Edits to a minibinder against a DUF1878 family protein

The target is a DUF1878 family protein from Bacillaceae, or possibly one domain of it: MEKLKVNAMEGNSSMDEFIGRIEKIEYYQTLLLKMVEEDHMPFYQMVIKEQLSKEDVDEILSICEKLSIKLEEQKAEGLLVFTPLLIEFSKTIQFKMNVKDTVTAMLKQQMYTPLMEEFMKLLK

The starting binder is: MSERNRILRALILQQLREARDLLAMVEAAKGRTGSGAEREMLQRMIRRLRSSIAFLEKLLRIVEERAARE

Backbone model:
Amino acid sequence: MEKLKVNAMEGNSSMDEFIGRIEKIEYYQTLLLKMVEEDHMPFYQMVIKEQLSKEDVDEILSICEKLSIKLEEQKAEGLLVFTPLLIEFSKTIQFKMNVKDTVTAMLKQQMYTPLMEEFMKLLK
Amino acid sequence: MSERNRILRALILQQLREARDLLAMVEAAKGRTGSGAEREMLQRMIRRLRSSIAFLEKLLRIVEERAARE
């Protein structure tokens, strides 16, 4: 970040940068603890490797929760194809992580499995 | 050492390096500030970073002990 803002507002900008970096370290230590305790945590591994913040992950998990509810509602109504849900998911995450890699990792980590199974069918 | 333990060790070491680098930066900023309020904030950050470093060092020992038993 080589911006005039950094030079002109070093005091406040530096404090906000410090806080953000500390929060990321604290978030990653919780993920690393889970990865030490359990095998097959490829989604958490991706989060750290891609440097996603807790806020980024919360947004991803929030959309997964919303779409899982929609999926069950649509299945109950007799729908069989869920392309619009995948489109909504992809729009949320495509600039943070690869869509297919994310679905694959979440399946292996057993996160939102019914939703991710439908997405994998569409991502062939 | 297993592939899993190797990856995990590398990720922990990466976070330790980040935390230690940031601690040095925050300590330097604390030494430069004339503001009492800013100094208090920076001191709280130092305590958080030291806590994280201690935690990550414990995780690293666990992973290294598991690798030694393999």
């Amino acid at each position: 970040m080589e911006k005039l803002k950094v030079n002109a507002m070093e005091g406040n900008s530096s404090m906000d940068e410090f806080i953000g970096r500390i929060e990321k370290i604290e978030y990653y230590q919780t993920l690393l603890l889970k990865m030490v305790e359990e095998d097959h945590m490829p989604f958490y591994q991706m989060v750290i490797k891609e440097q996603l913040s807790k806020e980024d992950v919360d947004e991803i998990l929030s959309i997964c929760e919303k779409l899982s509810i929609k999926l069950e509602e649509q299945k109950a109504e007799g729908l069989l194809v869920f392309t619009p849900l995948l489109i909504e998911f992809s729009k949320t995450i495509q600039f943070k992580m690869n869509v297919k890699d994310t679905v694959t990792a979440m399946l292996k980590q057993q996160m939102y499995t019914p939703l991710m199974e439908e997405f994998m069918k569409l991502l062939k | 050492m297993s592939e899993r333990n190797r990856i995990l060790r590398a990720l922990i070491l990466q976070q330790l390096r980040e935390a230690r680098d940031l601690l040095a930066m925050v300590e330097a900023a604390k030494g430069r500030t004339g503001s009492g309020a800013e100094r208090e904030m920076l001191q709280r950050m130092i305590r958080r970073l030291r806590s994280s470093i201690a935690f990550l060092e414990k995780l690293l020992r666990i992973v290294e002990e598991r690798a030694a038993r393999e």

All structures and changes in binding described here are computed, not measured.

The first mutant is I7T/D21T/R50Q. Binder I7, on the first helix, grazes target Q45, while D21 and R50 have no lasting contact. If these edits are engineered in, the target is predicted to find an essentially unchanged partner, so the starting design remains the reference. T7 rests against Q45 and T21 brushes target R21, apparently to little effect.

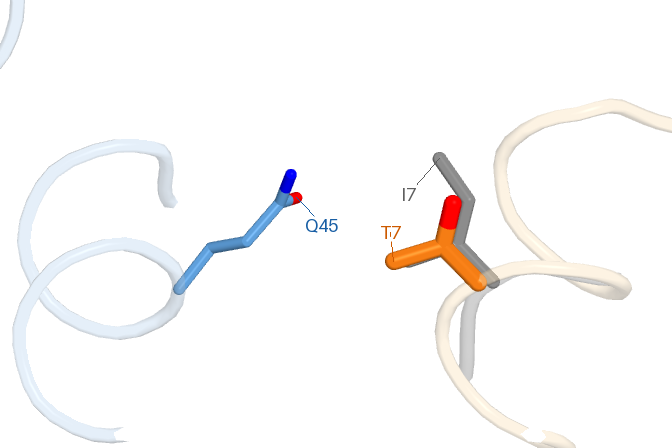
Binder edit I7T beside target Q45, with the old side chain gray, the new one orange and target residues blue. The close-ups each come from a single predicted structure, whose polar contacts are dashed; only those that persist from model to model count as bonds in the text.

In N5Y/A19S/E38D/K58R, A19 starts against target I25 and E38 against target M15; N5 and K58 are free of the target. The binder bearing these edits is predicted to stick better, and becomes the reference. S19 only skims I25, D38 keeps M15, and the unedited L11 gains target I48. These small shifts do not explain the improvement.

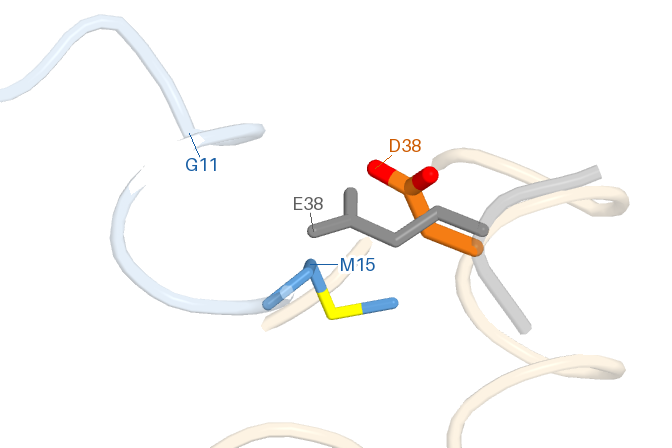
Binder edit E38D with target G11 and M15.

A37V/L56F alters the second helix, where A37 makes no contact and L56 lightly touches target L32. Under these edits, predicted affinity moves upward, and the mutant becomes the reference. F56 lies across target I25, Q29 and L32, although binder L59 loses target L33. With V37 still out of contact, the ring's broader nonpolar coverage is the likelier cause.

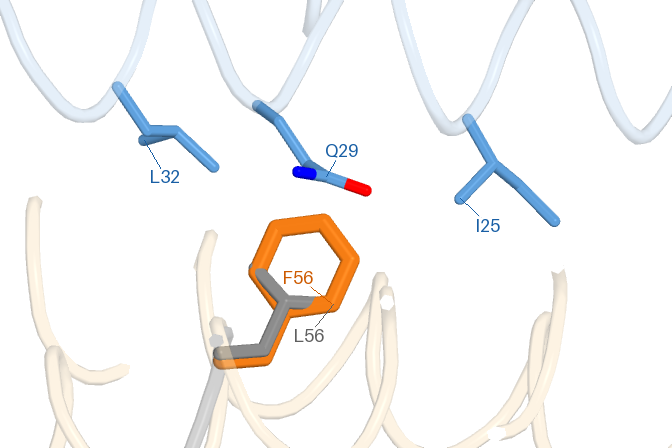
Binder edit L56F with target I25, Q29 and L32.

L11W/M25E replaces a leucine lying on target L32 and I48 and a methionine on target F18. The target is expected to find this a looser partner. W11 adds target M35 and Q45, and E25 forms a salt bridge with target R21, but binder I7 and I12 lose contacts. Tryptophan may crowd its neighbors, or a charge beside F18 may cost more than the bridge repays.

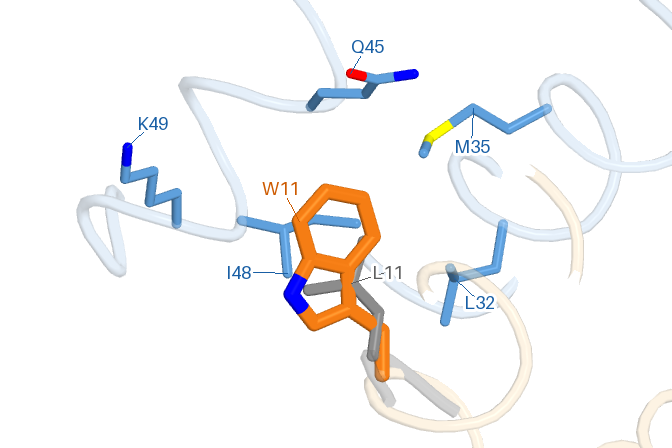
Binder edit L11W with target L32, M35, Q45, I48 and K49.

In K30F/M41K/R66K, K30 has no partner, M41 lies on target M15, and R66 hydrogen-bonds to the backbone of target V36. This binder sticks about as well as the reference in the prediction, and is not kept. K41 still meets M15, plausibly through its hydrocarbon stem. K66 gives up the hydrogen bond, which seems dispensable.

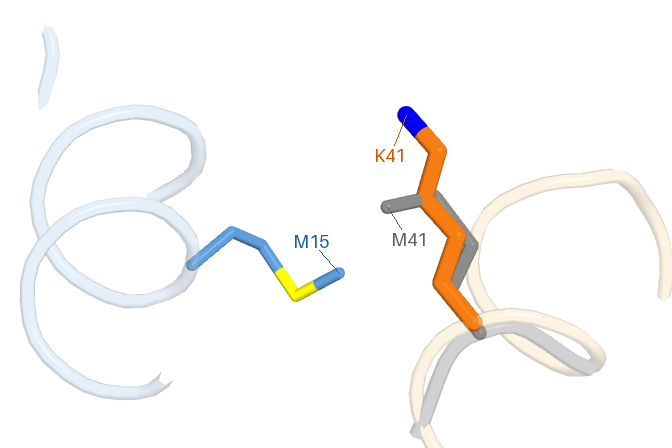
Binder edit M41K with target M15.

S19A/M25E/D38E/F56L restores three starting residues and again replaces M25, which covers target F18. S19 and D38 graze target I25 and M15, while F56 spans I25, Q29 and L32. Computed affinity moves downward. A19 and E38 sit closer to their partners and E25 again pairs with target R21, but L56 holds only Q29. Both the lost ring and the glutamate, now shared by two losing mutants, are suspects.

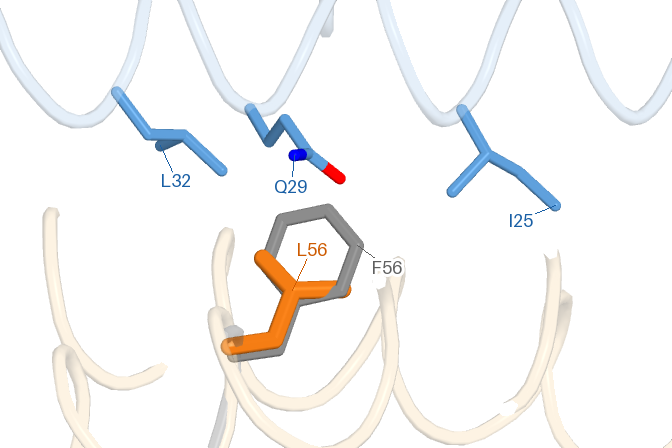
Binder edit F56L with target I25, Q29 and L32.

I7F/L11I/L22R/R48D changes I7, on target Q45; L11, on L32 and I48; L22, on F18, R21 and I22; and R48, which touches I22 and pairs with target E26. The target is predicted to find a far looser partner. No reliable bound arrangement emerges, so the new contacts are unknown. Repulsion is plausible, since arginine would approach target R21 in a largely nonpolar patch and aspartate would face E26.

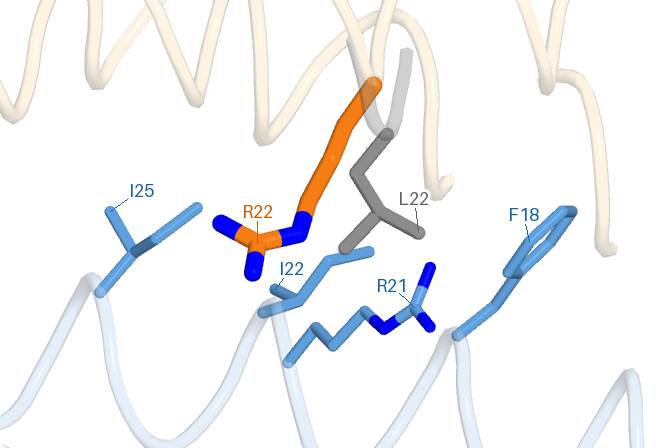
Binder edit L22R with target F18, R21, I22 and I25.

I7T/I62T exchanges two isoleucines, one against target Q45 and the other just reaching target V36. The binder bearing both threonines is expected to stick about as well as the reference, which stays. Both contacts persist, suggesting that a smaller, more polar branched residue suffices at these margins.

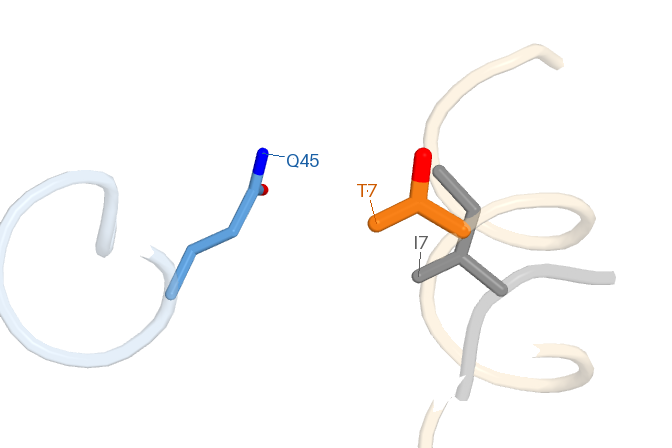
Binder edit I7T with target Q45.

In R4H/Q14N/S19I/L22W, R4 begins with hydrogen bonds to the backbone of target M35, V36 and E38 and a salt bridge to D39. Q14 and S19 brush target Q51 and I25, and L22 lies on F18, R21 and I22. Under these edits, modelled affinity falls. H4 bonds only to M35 and D39. I19 and W22 both press on I25, while binder E18 loses I25 and its bridge to R21. A thinner polar network and crowding could each contribute.

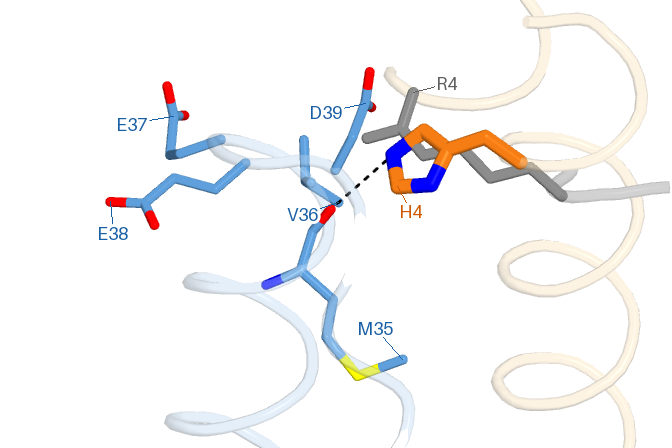
Binder edit R4H with target M35, V36, E37, E38 and D39.

L11E/Q15M/S52N/R66V involves L11, on target L32 and I48; Q15, on Y28; and S52 and R66, hydrogen-bonded to Q29 and the V36 backbone. The target should find this a looser partner, according to the prediction. M15 of the binder adds target I25, N52 bonds to E26 instead, and V66 loses contact. E11 scarcely reaches its partners, and binder I12 and E18 lose theirs. A carboxylate probably suits the nonpolar surface at L32 poorly.

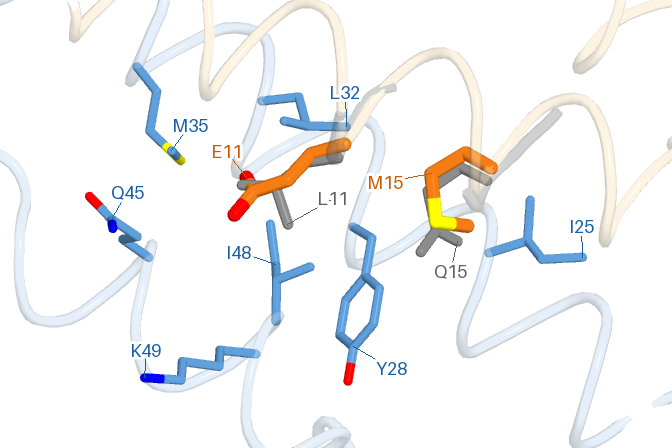
Binder edits Q15M and L11E with target I25, Y28, L32, M35, Q45, I48 and K49.

In R9E/Q14G/M25A/E57Q, R9 and E57 have no partners, Q14 skims target Q51, and M25 covers target F18. Predicted binding matches the reference, which is retained. Of the new residues, only A25 touches the target, still at F18. If glutamate was harmful here earlier, its charge is a likelier reason than the loss of methionine's bulk.

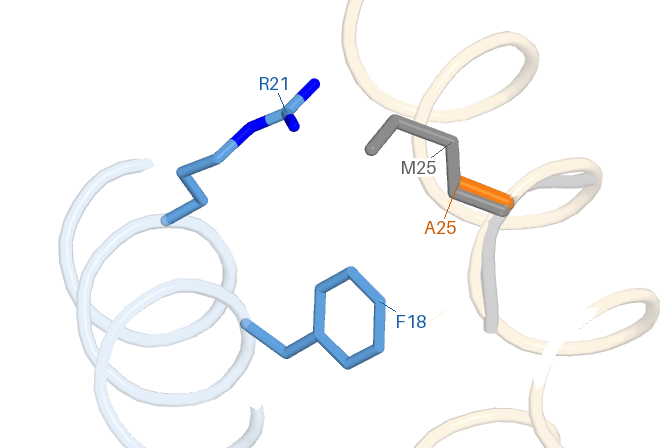
Binder edit M25A with target F18 and R21.

R4N/L8F/E18N/L42A alters R4, with its bonds to the target stretch from M35 to D39; L8, on M35 and V36; E18, on R21 and I25; and L42, on M15 and F18. Predicted affinity drops. F8 adds target L32 as binder L11 loses it, while N4, N18 and A42 merely graze target H40, I25 and M15. Two salt bridges and some nonpolar cover vanish together, so the cost cannot be apportioned.

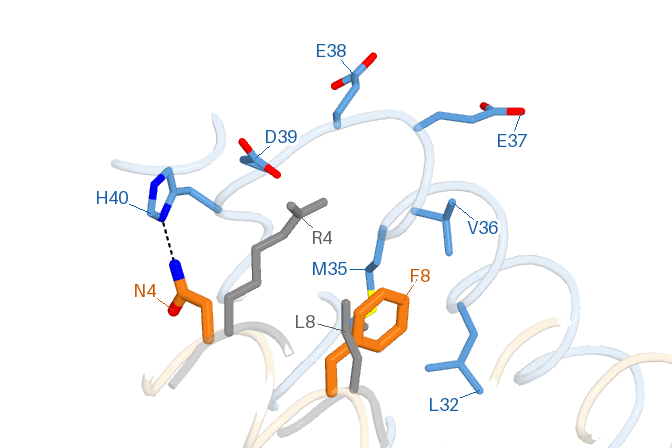
Binder edits R4N and L8F with target L32, M35, V36, E37, E38, D39 and H40.

I7M/L8N/F55R replaces residues resting on target Q45, on M35 and V36, and on Q29, respectively. With these edits, the target is expected to find a looser partner. M7 shifts to target K49, R55 hydrogen-bonds to Q29, and N8 bonds to the M35 backbone but leaves V36. The unedited R4 loses its backbone bonds, which suggests that L8 helps seat it.

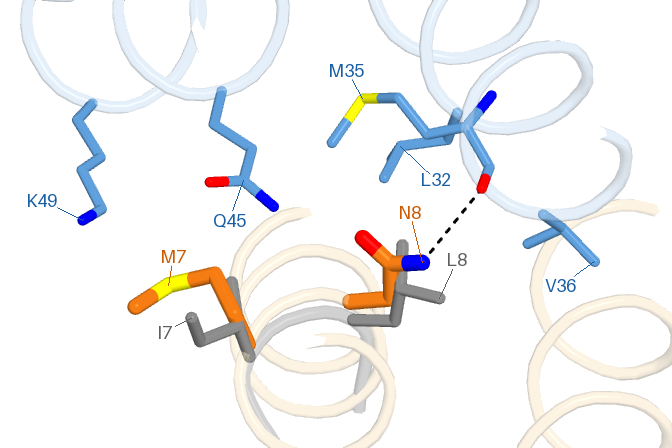
Binder edits L8N and I7M with target L32, M35, V36, Q45 and K49.

In E27Q/L49F/I62T, E27 is out of contact, L49 lies on target I22, and I62 grazes target V36. The binder bearing these edits is predicted to stick better, and becomes the reference. F49 spans target I22 and I25, though binder L22 loses I22, and A29 and L42 slip from F18. Since Q27 touches nothing and I62T appeared earlier in a neutral mutant, the ring is the probable contributor.

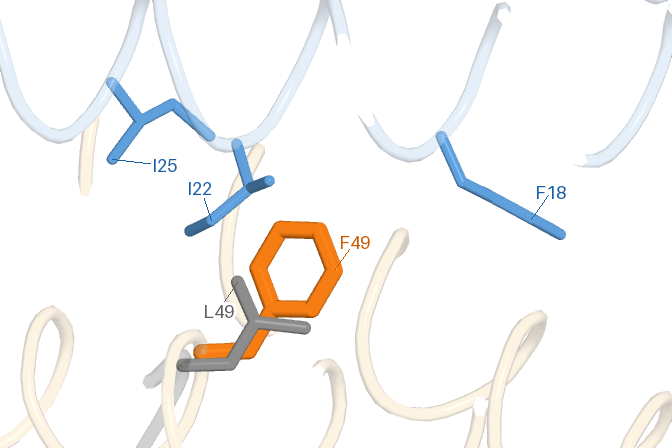
Binder edit L49F with target F18, I22 and I25.

I7T/D21T/R66K revisits I7, on target Q45; D21, without a partner; and R66, bonded to the target V36 backbone. Computed affinity hardly moves, and the reference stands. T7 keeps Q45, T21 stays clear, and K66 leans on V36 without the hydrogen bond, which again appears to matter little.

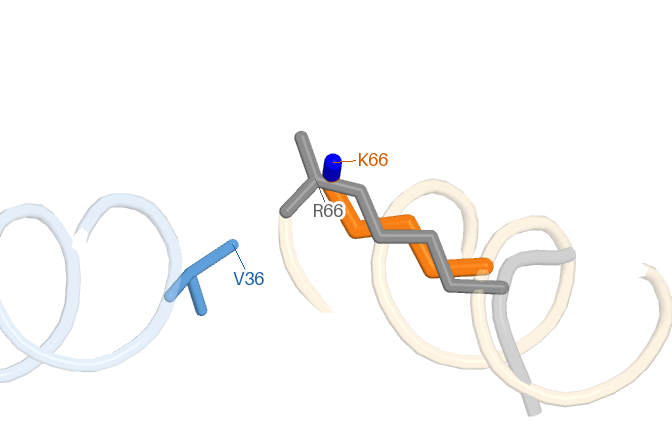
Binder edit R66K with target V36.

F49K/V63K replaces the ring on target I22 and I25 and a valine that brushes target V36. The target is predicted to find a much looser partner. K49 keeps both isoleucines and pairs with target E26, and K63 lies on V36, but binder R4 loses its bond to V36 and F56 loses L32. Burying charges against nonpolar side chains probably outweighs the new salt bridge, though either lysine could be responsible.

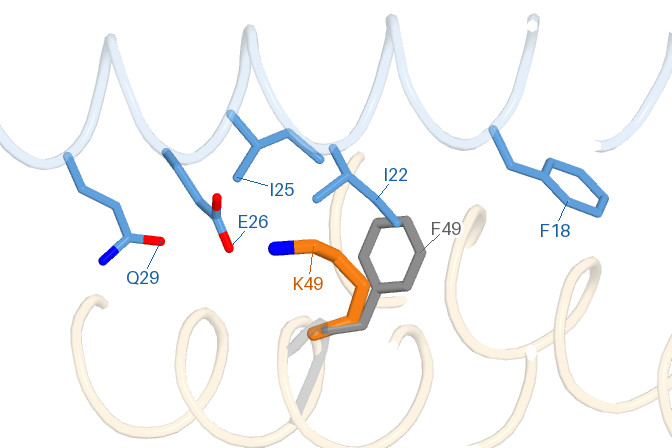
Binder edit F49K with target F18, I22, I25, E26 and Q29.

In E18D/D21S/A29L/F49Q, E18 pairs with target R21 and touches I25, D21 is free, A29 skims target F18, and F49 covers I22 and I25. This binder is expected to stick about as well as the reference, and is not adopted. D18 loses the bridge and Q49 keeps only I22, while L29 settles on F18 and binder L22 and M45 regain I22. Those gains may offset the losses, so the ring at 49 does not appear indispensable.

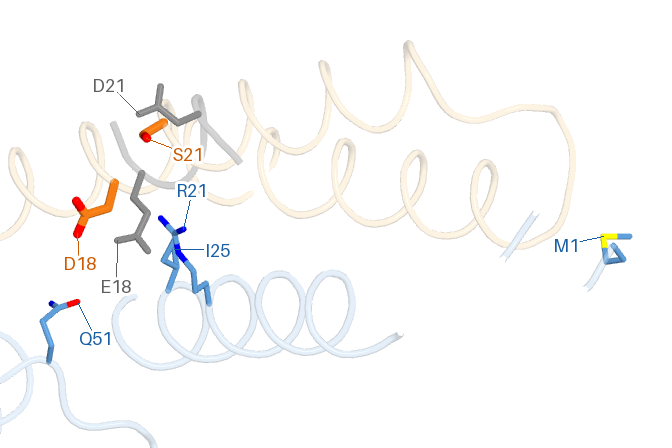
Binder edits E18D and D21S with target M1, R21, I25 and Q51.

The best design carries N5Y/A19S/E27Q/A37V/E38D/L49F/L56F/K58R/I62T. It has a confidently modelled interface and is predicted to bind far better than the start: MSERYRILRALILQQLRESRDLLAMVQAAKGRTGSGVDREMLQRMIRRFRSSIAFFERLLRTVEERAARE

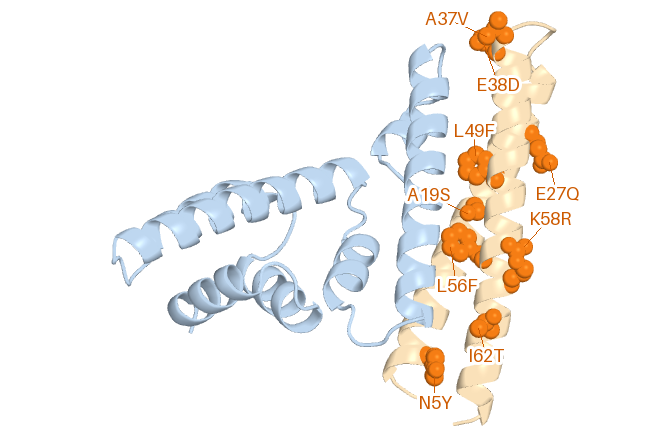
The final complex, with the target pale blue, the binder pale orange and side chains that differ from the start as orange spheres.

The predictions favor nonpolar cover along the target's helical surface, with the caution that every edit was tested alongside others. Binder L8, L11 and I12 cover target L32, M35 and V36, while L22, V26 and M45 gather around F18. Phenylalanines at binder positions 49 and 56, reaching target I22, I25, Q29 and L32, accompany predicted gains, though glutamine at 49 is tolerated in one combination. Among polar contacts, they favor keeping binder R4 against the target backbone and D39, and probably R48 opposite target E26. Binder positions 7, 21, 62 and 66 are more forgiving, and 25 accepts alanine.

The designs predicted to bind less well put charges against nonpolar surface at binder positions 11, 22, 25, 49 or 63, put tryptophan at 11 or 22, make position 8 polar, or shorten R4. A new salt bridge does not by itself signal better predicted binding when it brings a charge onto this target's hydrophobic face.